Student: The target is toxin HicA, with this sequence: MTRRQKLIEKAMNNPAGIRFKELCLLAEHMGFQKRGGKGSHVVYERDGVEEILTFQDHKGMAKPYQVKQMLAVIEKYRLGERE

The starting minibinder is: NNGEPVLTPENLALFRKVVARVDRIVEEQPERIKAASNAELRLLAMDVVYEIAKEEGIVGAAGQEMIDDVIDSEPMAAYVGRLRRIRRRLIAQQ

Predicted starting complex, target first:
């Protein structure tokens, strides 16, 4: 099982336990690019994906609902299924 | 375990001021809006939250929480969606 697949599984099982940097790494592994940020927030987008993803660094942790948004986008566009 | 933030009356007042200022930017600088990517429209709204917070002395941990709640709120997401539609109309007029 790849590190990407392990992180997806961790996020699915415990969205509240995902660190901000882990969420950013997951997005980058799915082909998202960081487009900018302000304060504790960063903005990601990806060609072929309509959604704009915004993540907050909340004392080093990701917000659970933002983790769930990332997972929903992965499922909607079937990201990461090619290998 | 946290869902999307809900705007209190105070946070809603900040949000309304953000909308008013961004709407003025759209009116005064339509070419800037036409040229913006989806992410840039989102970042513009976020920048304006910080500008207004600074002007109003919204500071400290409580102030930052208020800023963050407005940025992450459903009304903010809906407003950015409206900016994307406005951009589309502006492009179609050219």
């Amino acid at each position: 099982m790849t590190r990407r697949q392990k992180l997806i599984e961790k996020a699915m099982n415990n969205p509240a336990g995902i660190r901000f940097k882990e969420l950013c790494l997951l997005a980058e592994h799915m082909g998202f690019q960081k487009r900018g940020g302000k304060g504790s927030h960063v903005v990601y987008e990806r060609d072929g994906v309509e959604e704009i993803l915004t993540f907050q660094d909340h004392k080093g942790m990701a917000k659970p609902y933002q983790v769930k948004q990332m997972l929903a986008v992965i499922e909607k566009y079937r990201l990461g299924e090619r290998e | 375990n946290n869902g999307e933030p809900v705007l209190t009356p105070e946070n809603l007042a900040l949000f309304r001021k953000v909308v008013a200022r961004v709407d003025r930017i759209v009116e005064e600088q339509p070419e800037r809006i036409k040229a913006a990517s989806n992410a840039e429209l989102r970042l513009l709204a976020m920048d304006v939250v910080y500008e207004i917070a600074k002007e109003e002395g919204i500071v400290g941990a409580a102030g930052q929480e208020m800023i963050d709640d407005v940025i992450d709120s459903e009304p903010m997401a809906a407003y950015v969606g409206r900016l994307r539609r406005i951009r589309r109309r502006l492009i179609a007029q050219q």

Tutor: The structures and binding outcomes here are all computer predictions, not measurements.

Student: Is predicted binding up, down or flat after the binder mutation D68F?

Tutor: Far down. Asp68, on the binder's fourth helix, rests against the target's His41 and Gln56 and hydrogen-bonds to the glutamine. Phenylalanine touches both, plus target Ser40, but cannot form that bond, which probably matters more than the added surface.

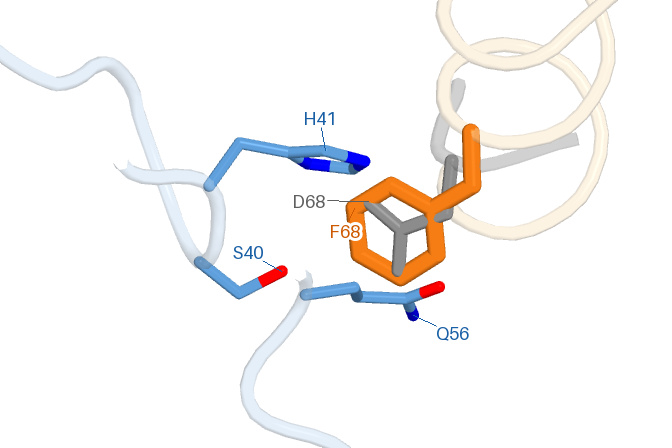
D68F beside target Ser40, His41 and Gln56, with the old side chain gray, the new one orange and target residues blue. These views use one predicted model apiece and draw its polar contacts as dashes; the text follows the consensus of the predictions, so the two can differ.

Student: Is D72P predicted to retain, exceed or fall short of the binding of the baseline, our best design so far?

Tutor: It falls short. Binder Asp72 hydrogen-bonds to target His41 and Gln66, whereas proline only grazes them. Proline also lacks a backbone amide hydrogen, so it may disturb helix 4.

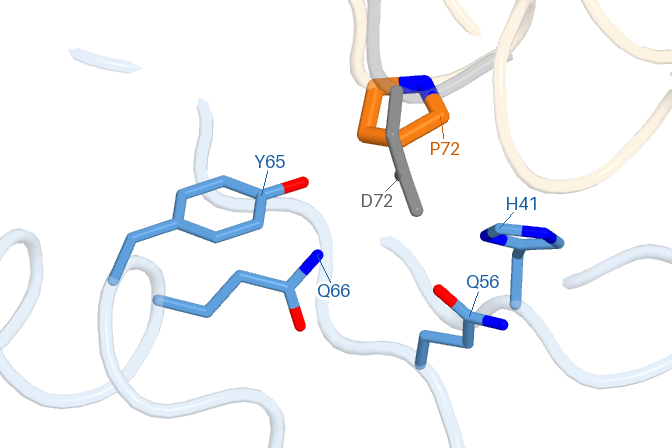
D72P with target His41, Gln56, Tyr65 and Gln66.

Student: Is G3Y+Y50E likely to make the binder stickier?

Tutor: No, it is predicted to be less sticky. Binder loop position 3 skims target Tyr65 either way. On helix 3, Glu50 still meets target Lys38, but binder Met46 loses that lysine and Asp72 its bond to target Gln66. A ring may support the lysine better, though neither mutation is tested alone.

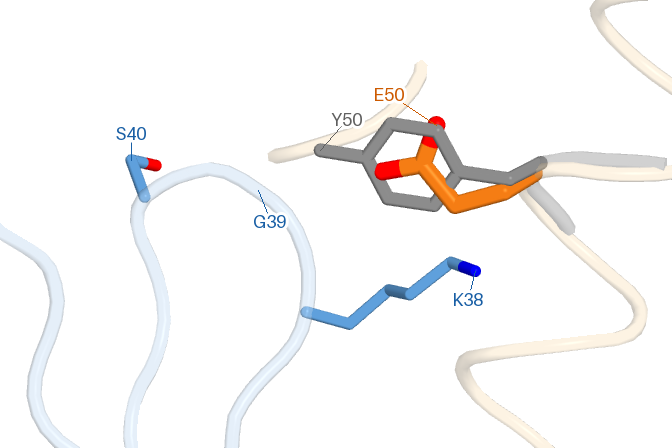
Y50E near target Lys38, Gly39 and Ser40.

Student: Which way does predicted binding move with L43V+D72H?

Tutor: Sharply down. Leu43, on binder helix 3, covers target Gly36, Gly37 and Val43, while the shorter valine reaches only Gly36. Binder His72 keeps the hydrogen bond to target His41 and gains contact with Thr54 and Tyr65, but loses the Gln66 bond. Either mutation could be responsible.

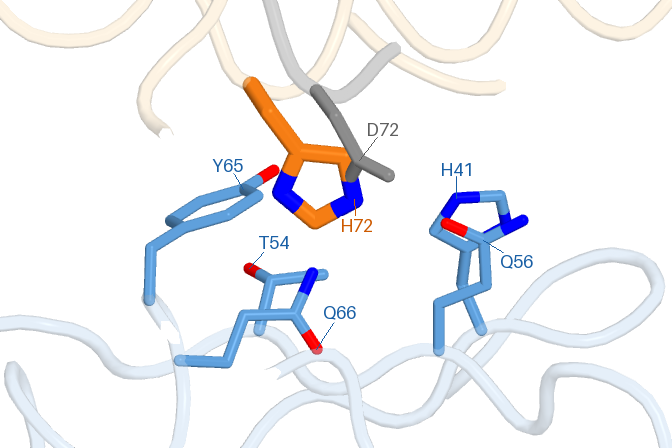
D72H among target His41, Thr54, Gln56, Tyr65 and Gln66.

Student: Does A39G match, exceed or trail the baseline's modelled binding?

Tutor: It exceeds it and becomes the baseline. Ala39, early in binder helix 3, leans on target Arg35; glycine instead makes a backbone hydrogen bond to target Glu45. Binder Ser37 also bonds to that glutamate, and binder Glu40 and Leu43 now meet the arginine. Removing the methyl group seems to let this stretch settle closer.

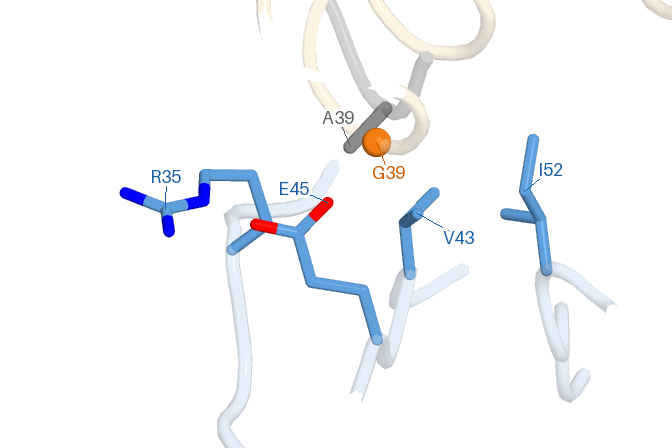
A39G with target Arg35, Val43, Glu45 and Ile52.

Student: Should we expect a stickier binder from Y50W?

Tutor: No, predicted binding is about the same, so tyrosine stays. Tryptophan keeps the contact with target Lys38 and extends to its neighbor Gly39, while binder Asp72 gains a bond to target Tyr65. Either ring apparently suffices against the lysine's hydrocarbon stem.

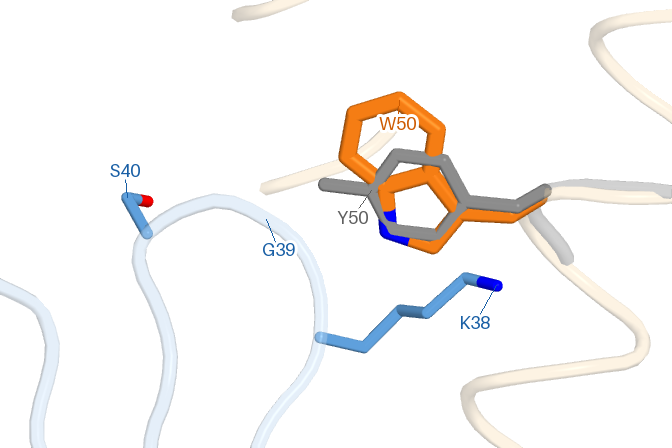
Y50W beside target Lys38, Gly39 and Ser40.

Student: Up, down or flat for computed binding after N2A?

Tutor: Flat, so it is not kept. Both side chains at this binder loop position merely brush target Tyr65, leaving little to gain or lose.

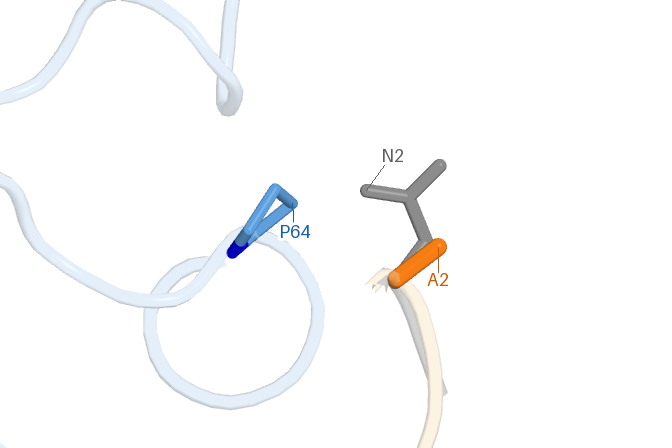
N2A near target Pro64.

Student: On the Gly39 baseline, does D68F retain, exceed or fall short in predicted binding?

Tutor: It falls far short again. The ring adds contact with target Ser40 but forfeits the Gln56 hydrogen bond, and binder Glu40 slips off target Arg35. This site appears to need a small polar partner.

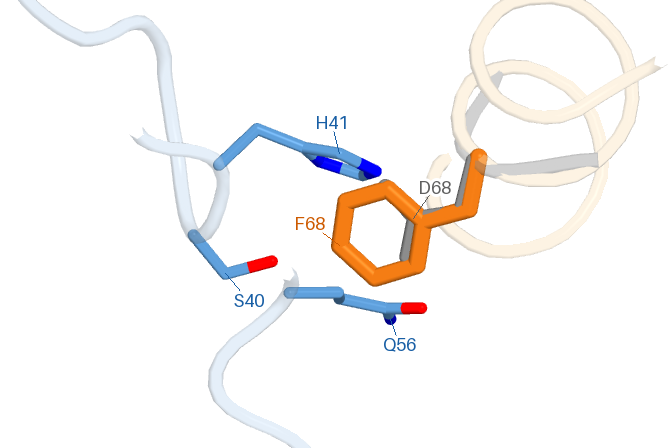
D68F with target Ser40, His41 and Gln56.

Student: Is D47V+R84Y likely to tighten the grip?

Tutor: No, the predicted grip is much weaker. Asp47, on binder helix 3, forms a salt bridge with target Lys38, and Arg84, on binder helix 5, lightly touches target Glu50 and Ile52. The variant cannot be placed reliably, so its contacts are unknown. Losing the charge pair is a plausible cause, but it is not isolated.

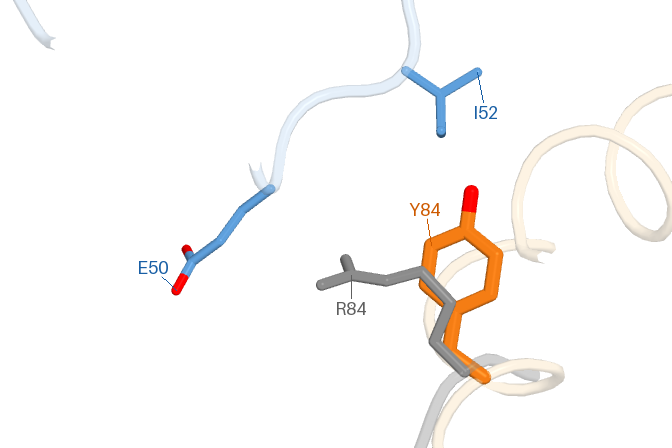
R84Y near target Glu50 and Ile52.

Student: Does modelled binding rise, fall or hold with L43S?

Tutor: It falls steeply. Binder Leu43 lies across target Arg35, Gly36, Gly37 and Val43, which serine hardly reaches, and binder Glu40 loses the arginine too. Glycines leave their backbone exposed, and a sizeable nonpolar side chain probably covers it best.

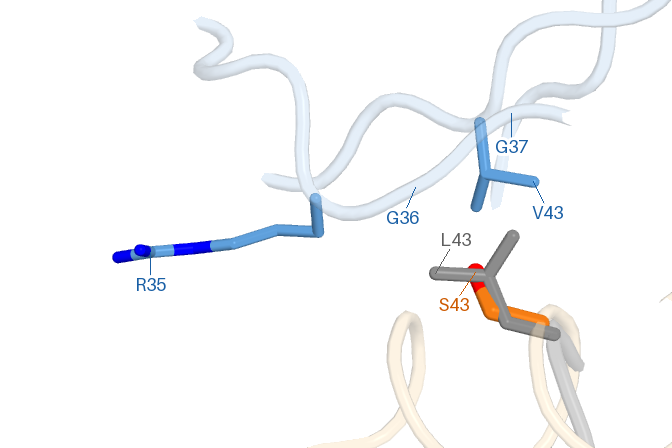
L43S against target Arg35, Gly36, Gly37 and Val43.

Student: How does R24K compare with the baseline?

Tutor: It retains the predicted binding and is set aside. Neither arginine nor lysine at this spot on binder helix 1 makes lasting contact with the target.

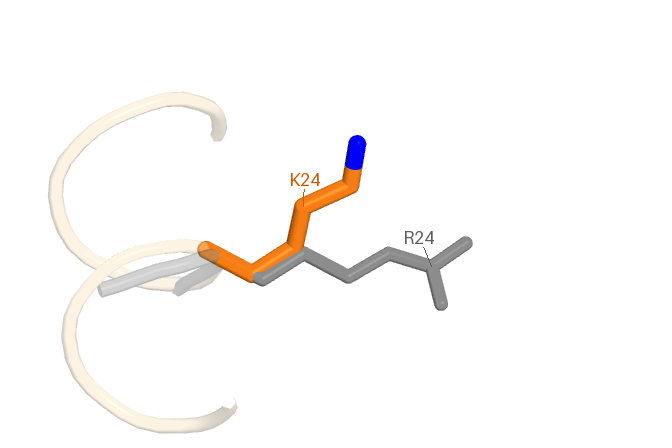
R24K, with no target residue close enough to draw.

Student: Would R42K make the binder stickier?

Tutor: Yes, it is predicted to, and it joins Gly39 in the baseline. On binder helix 3, both side chains lie against target Val43, Ile52 and Thr54 and hydrogen-bond to the threonine. Binder Asp72 gains a bond to target Tyr65, but the local contacts do not explain the improvement.

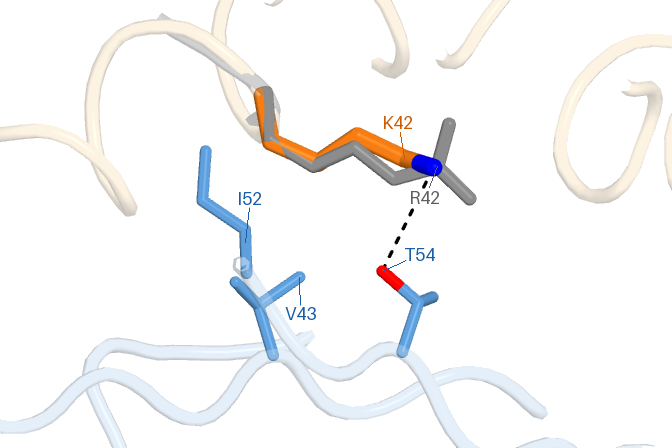
R42K with target Val43, Ile52 and Thr54.

Student: Is expected binding up, down or flat after K42M?

Tutor: Flat, so lysine stays. Methionine keeps target Val43 and Ile52 while giving up Thr54. That suggests a long, flexible chain over this hydrophobic strand surface matters more than the charge or hydrogen bond.

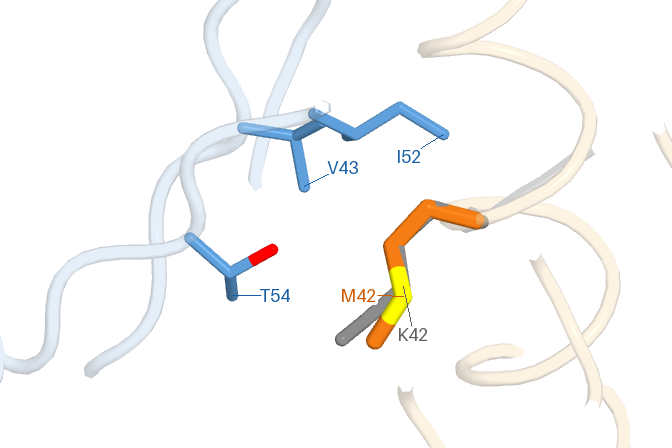
K42M beside target Val43, Ile52 and Thr54.

Student: Does K42L equal, beat or trail the baseline's predicted binding?

Tutor: It trails. Leucine holds target Val43 but loses Ile52 and Thr54, although binder Arg84 gains a bond to the backbone of target Glu50. Since methionine is tolerated, leucine's shorter, branched shape is the likely problem.

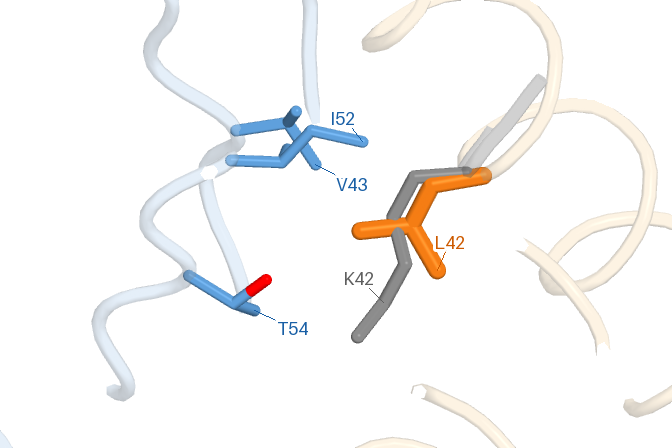
K42L near target Val43, Ile52 and Thr54.

Student: Is I71M likely to be stickier?

Tutor: No, it is predicted to be far less sticky. Both residues on binder helix 4 touch target His41. Binder Lys42 loses its bond to target Thr54, but K42M sheds that harmlessly, so the contacts leave this drop unexplained.

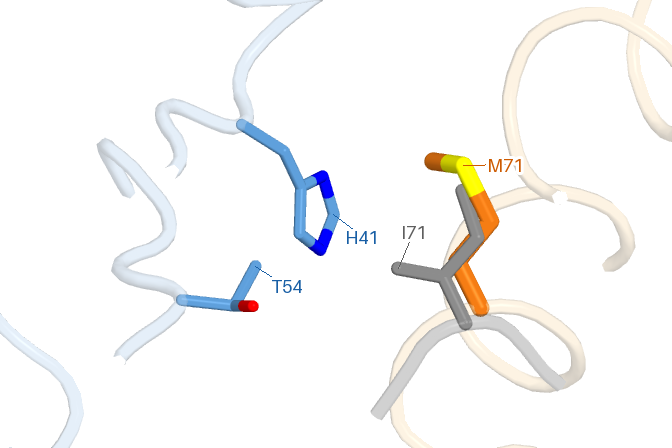
I71M with target His41 and Thr54.

Student: Where does computed binding go with G3Q+E40R?

Tutor: It stays level, and neither is kept. Binder position 3 still only skims target Tyr65, which loses its contact with binder Pro5 and its bond to binder Asp72. On helix 3, Arg40 rests on target Arg35 as glutamate does, hinting that charge there is not decisive.

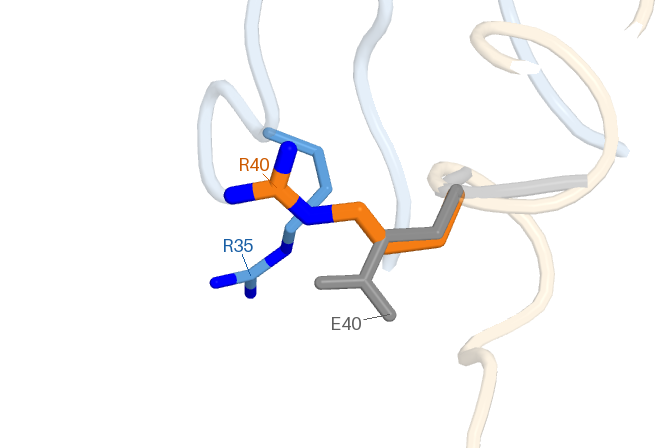
E40R beside target Arg35.

Student: Does E4M+R84Q retain, exceed or fall short of the baseline's modelled binding?

Tutor: It exceeds it, and both mutations carry forward. In the binder's opening loop, Met4 takes over glutamate's contact with target Tyr65, perhaps suiting the ring better. Binder Gln84 turns a glancing touch into a hydrogen bond to target Glu50's backbone and contact with Ile52. Either or both could account for the gain.

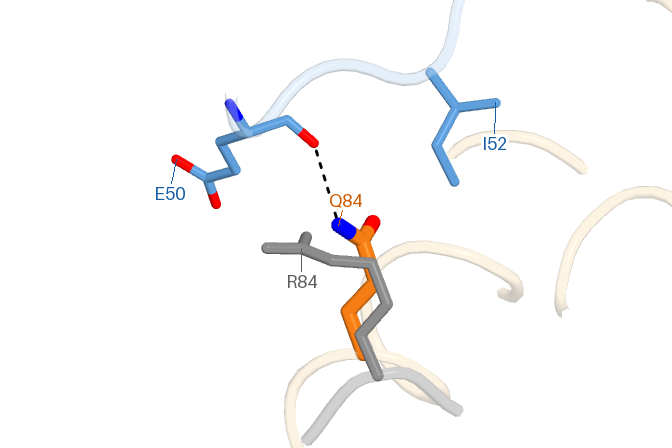
R84Q with target Glu50 and Ile52.

Student: Should K42M+D72N stick more tightly?

Tutor: No, predicted binding is essentially unchanged, so the baseline stands. Binder Met42 again lets go of target Thr54. Binder Asn72 keeps the bond to target His41 and adds bonds to Gln56, Tyr65 and Gln66. A neutral polar group seems acceptable here, though extra bonds bring this pair no net benefit.

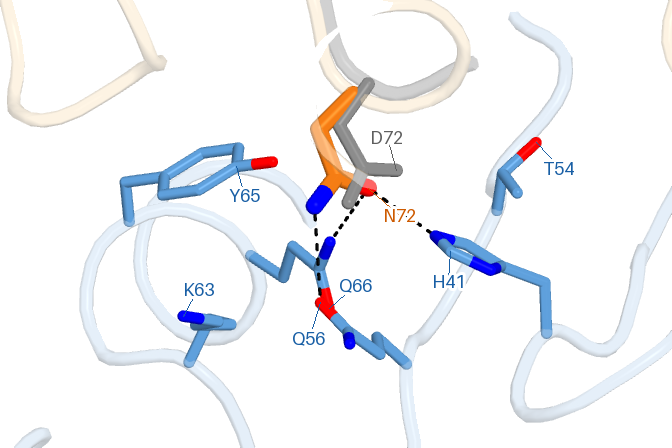
D72N among target His41, Gln56, Tyr65 and Gln66.

Student: Up, down or flat for predicted binding after P5V+D72L?

Tutor: Far down. Binder Pro5 sits against target Tyr65, while valine finds no stable contact. Binder Leu72 touches target His41 and Gln56 but cannot hydrogen-bond to the histidine. New histidine contacts from binder Met46 and Asp68 evidently do not compensate, and the mutations' effects cannot be separated.

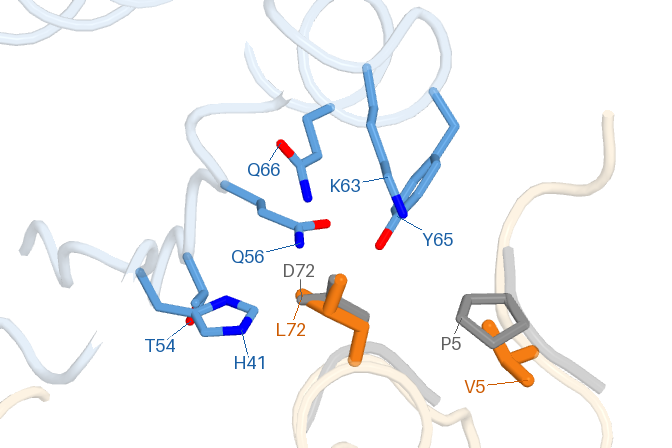
P5V+D72L with target His41, Gln56, Tyr65 and Gln66.

Student: Which design ranks highest overall?

Tutor: A39G+R42K+E4M+R84Q, which has a confidently modelled interface and is predicted to bind far better than the start: NNGMPVLTPENLALFRKVVARVDRIVEEQPERIKAASNGELKLLAMDVVYEIAKEEGIVGAAGQEMIDDVIDSEPMAAYVGRLQRIRRRLIAQQ

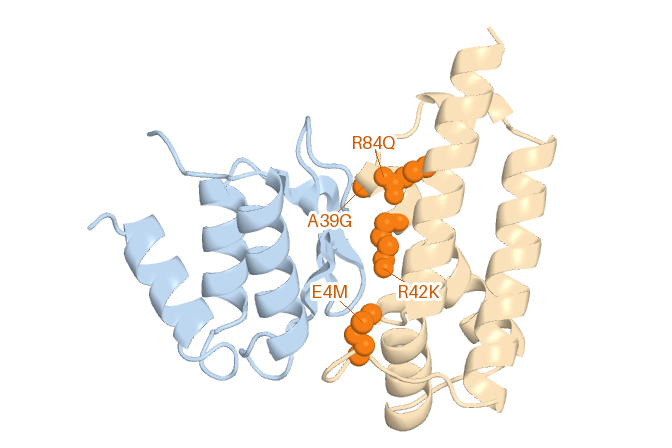
The final complex, with the target pale blue, the binder pale orange and side chains that differ from the start as orange spheres.

Student: So what does HicA want from a binder?

Tutor: On binder helix 3, the predictions favor Gly39, whose backbone meets target Glu45; lysine or methionine at 42, spanning target Val43 and Ile52; and Leu43 over the target's glycines. Binder Asp47 and an aromatic residue at 50 suit target Lys38, though the evidence against replacing them comes from paired mutations.

On helix 4, they favor binder Asp68 bonding to target Gln56, with Ile71 and a small polar residue at 72, aspartate or probably asparagine, against target His41. At the edges, binder Met4 and Gln84 are favored as a pair, and Pro5 maintains contact with target Tyr65.

In the binder, they argue against shrinking 43, leucine at 42, phenylalanine at 68, methionine at 71 and proline at 72. Histidine or leucine at 72 is also suspect, although each appears only alongside another mutation.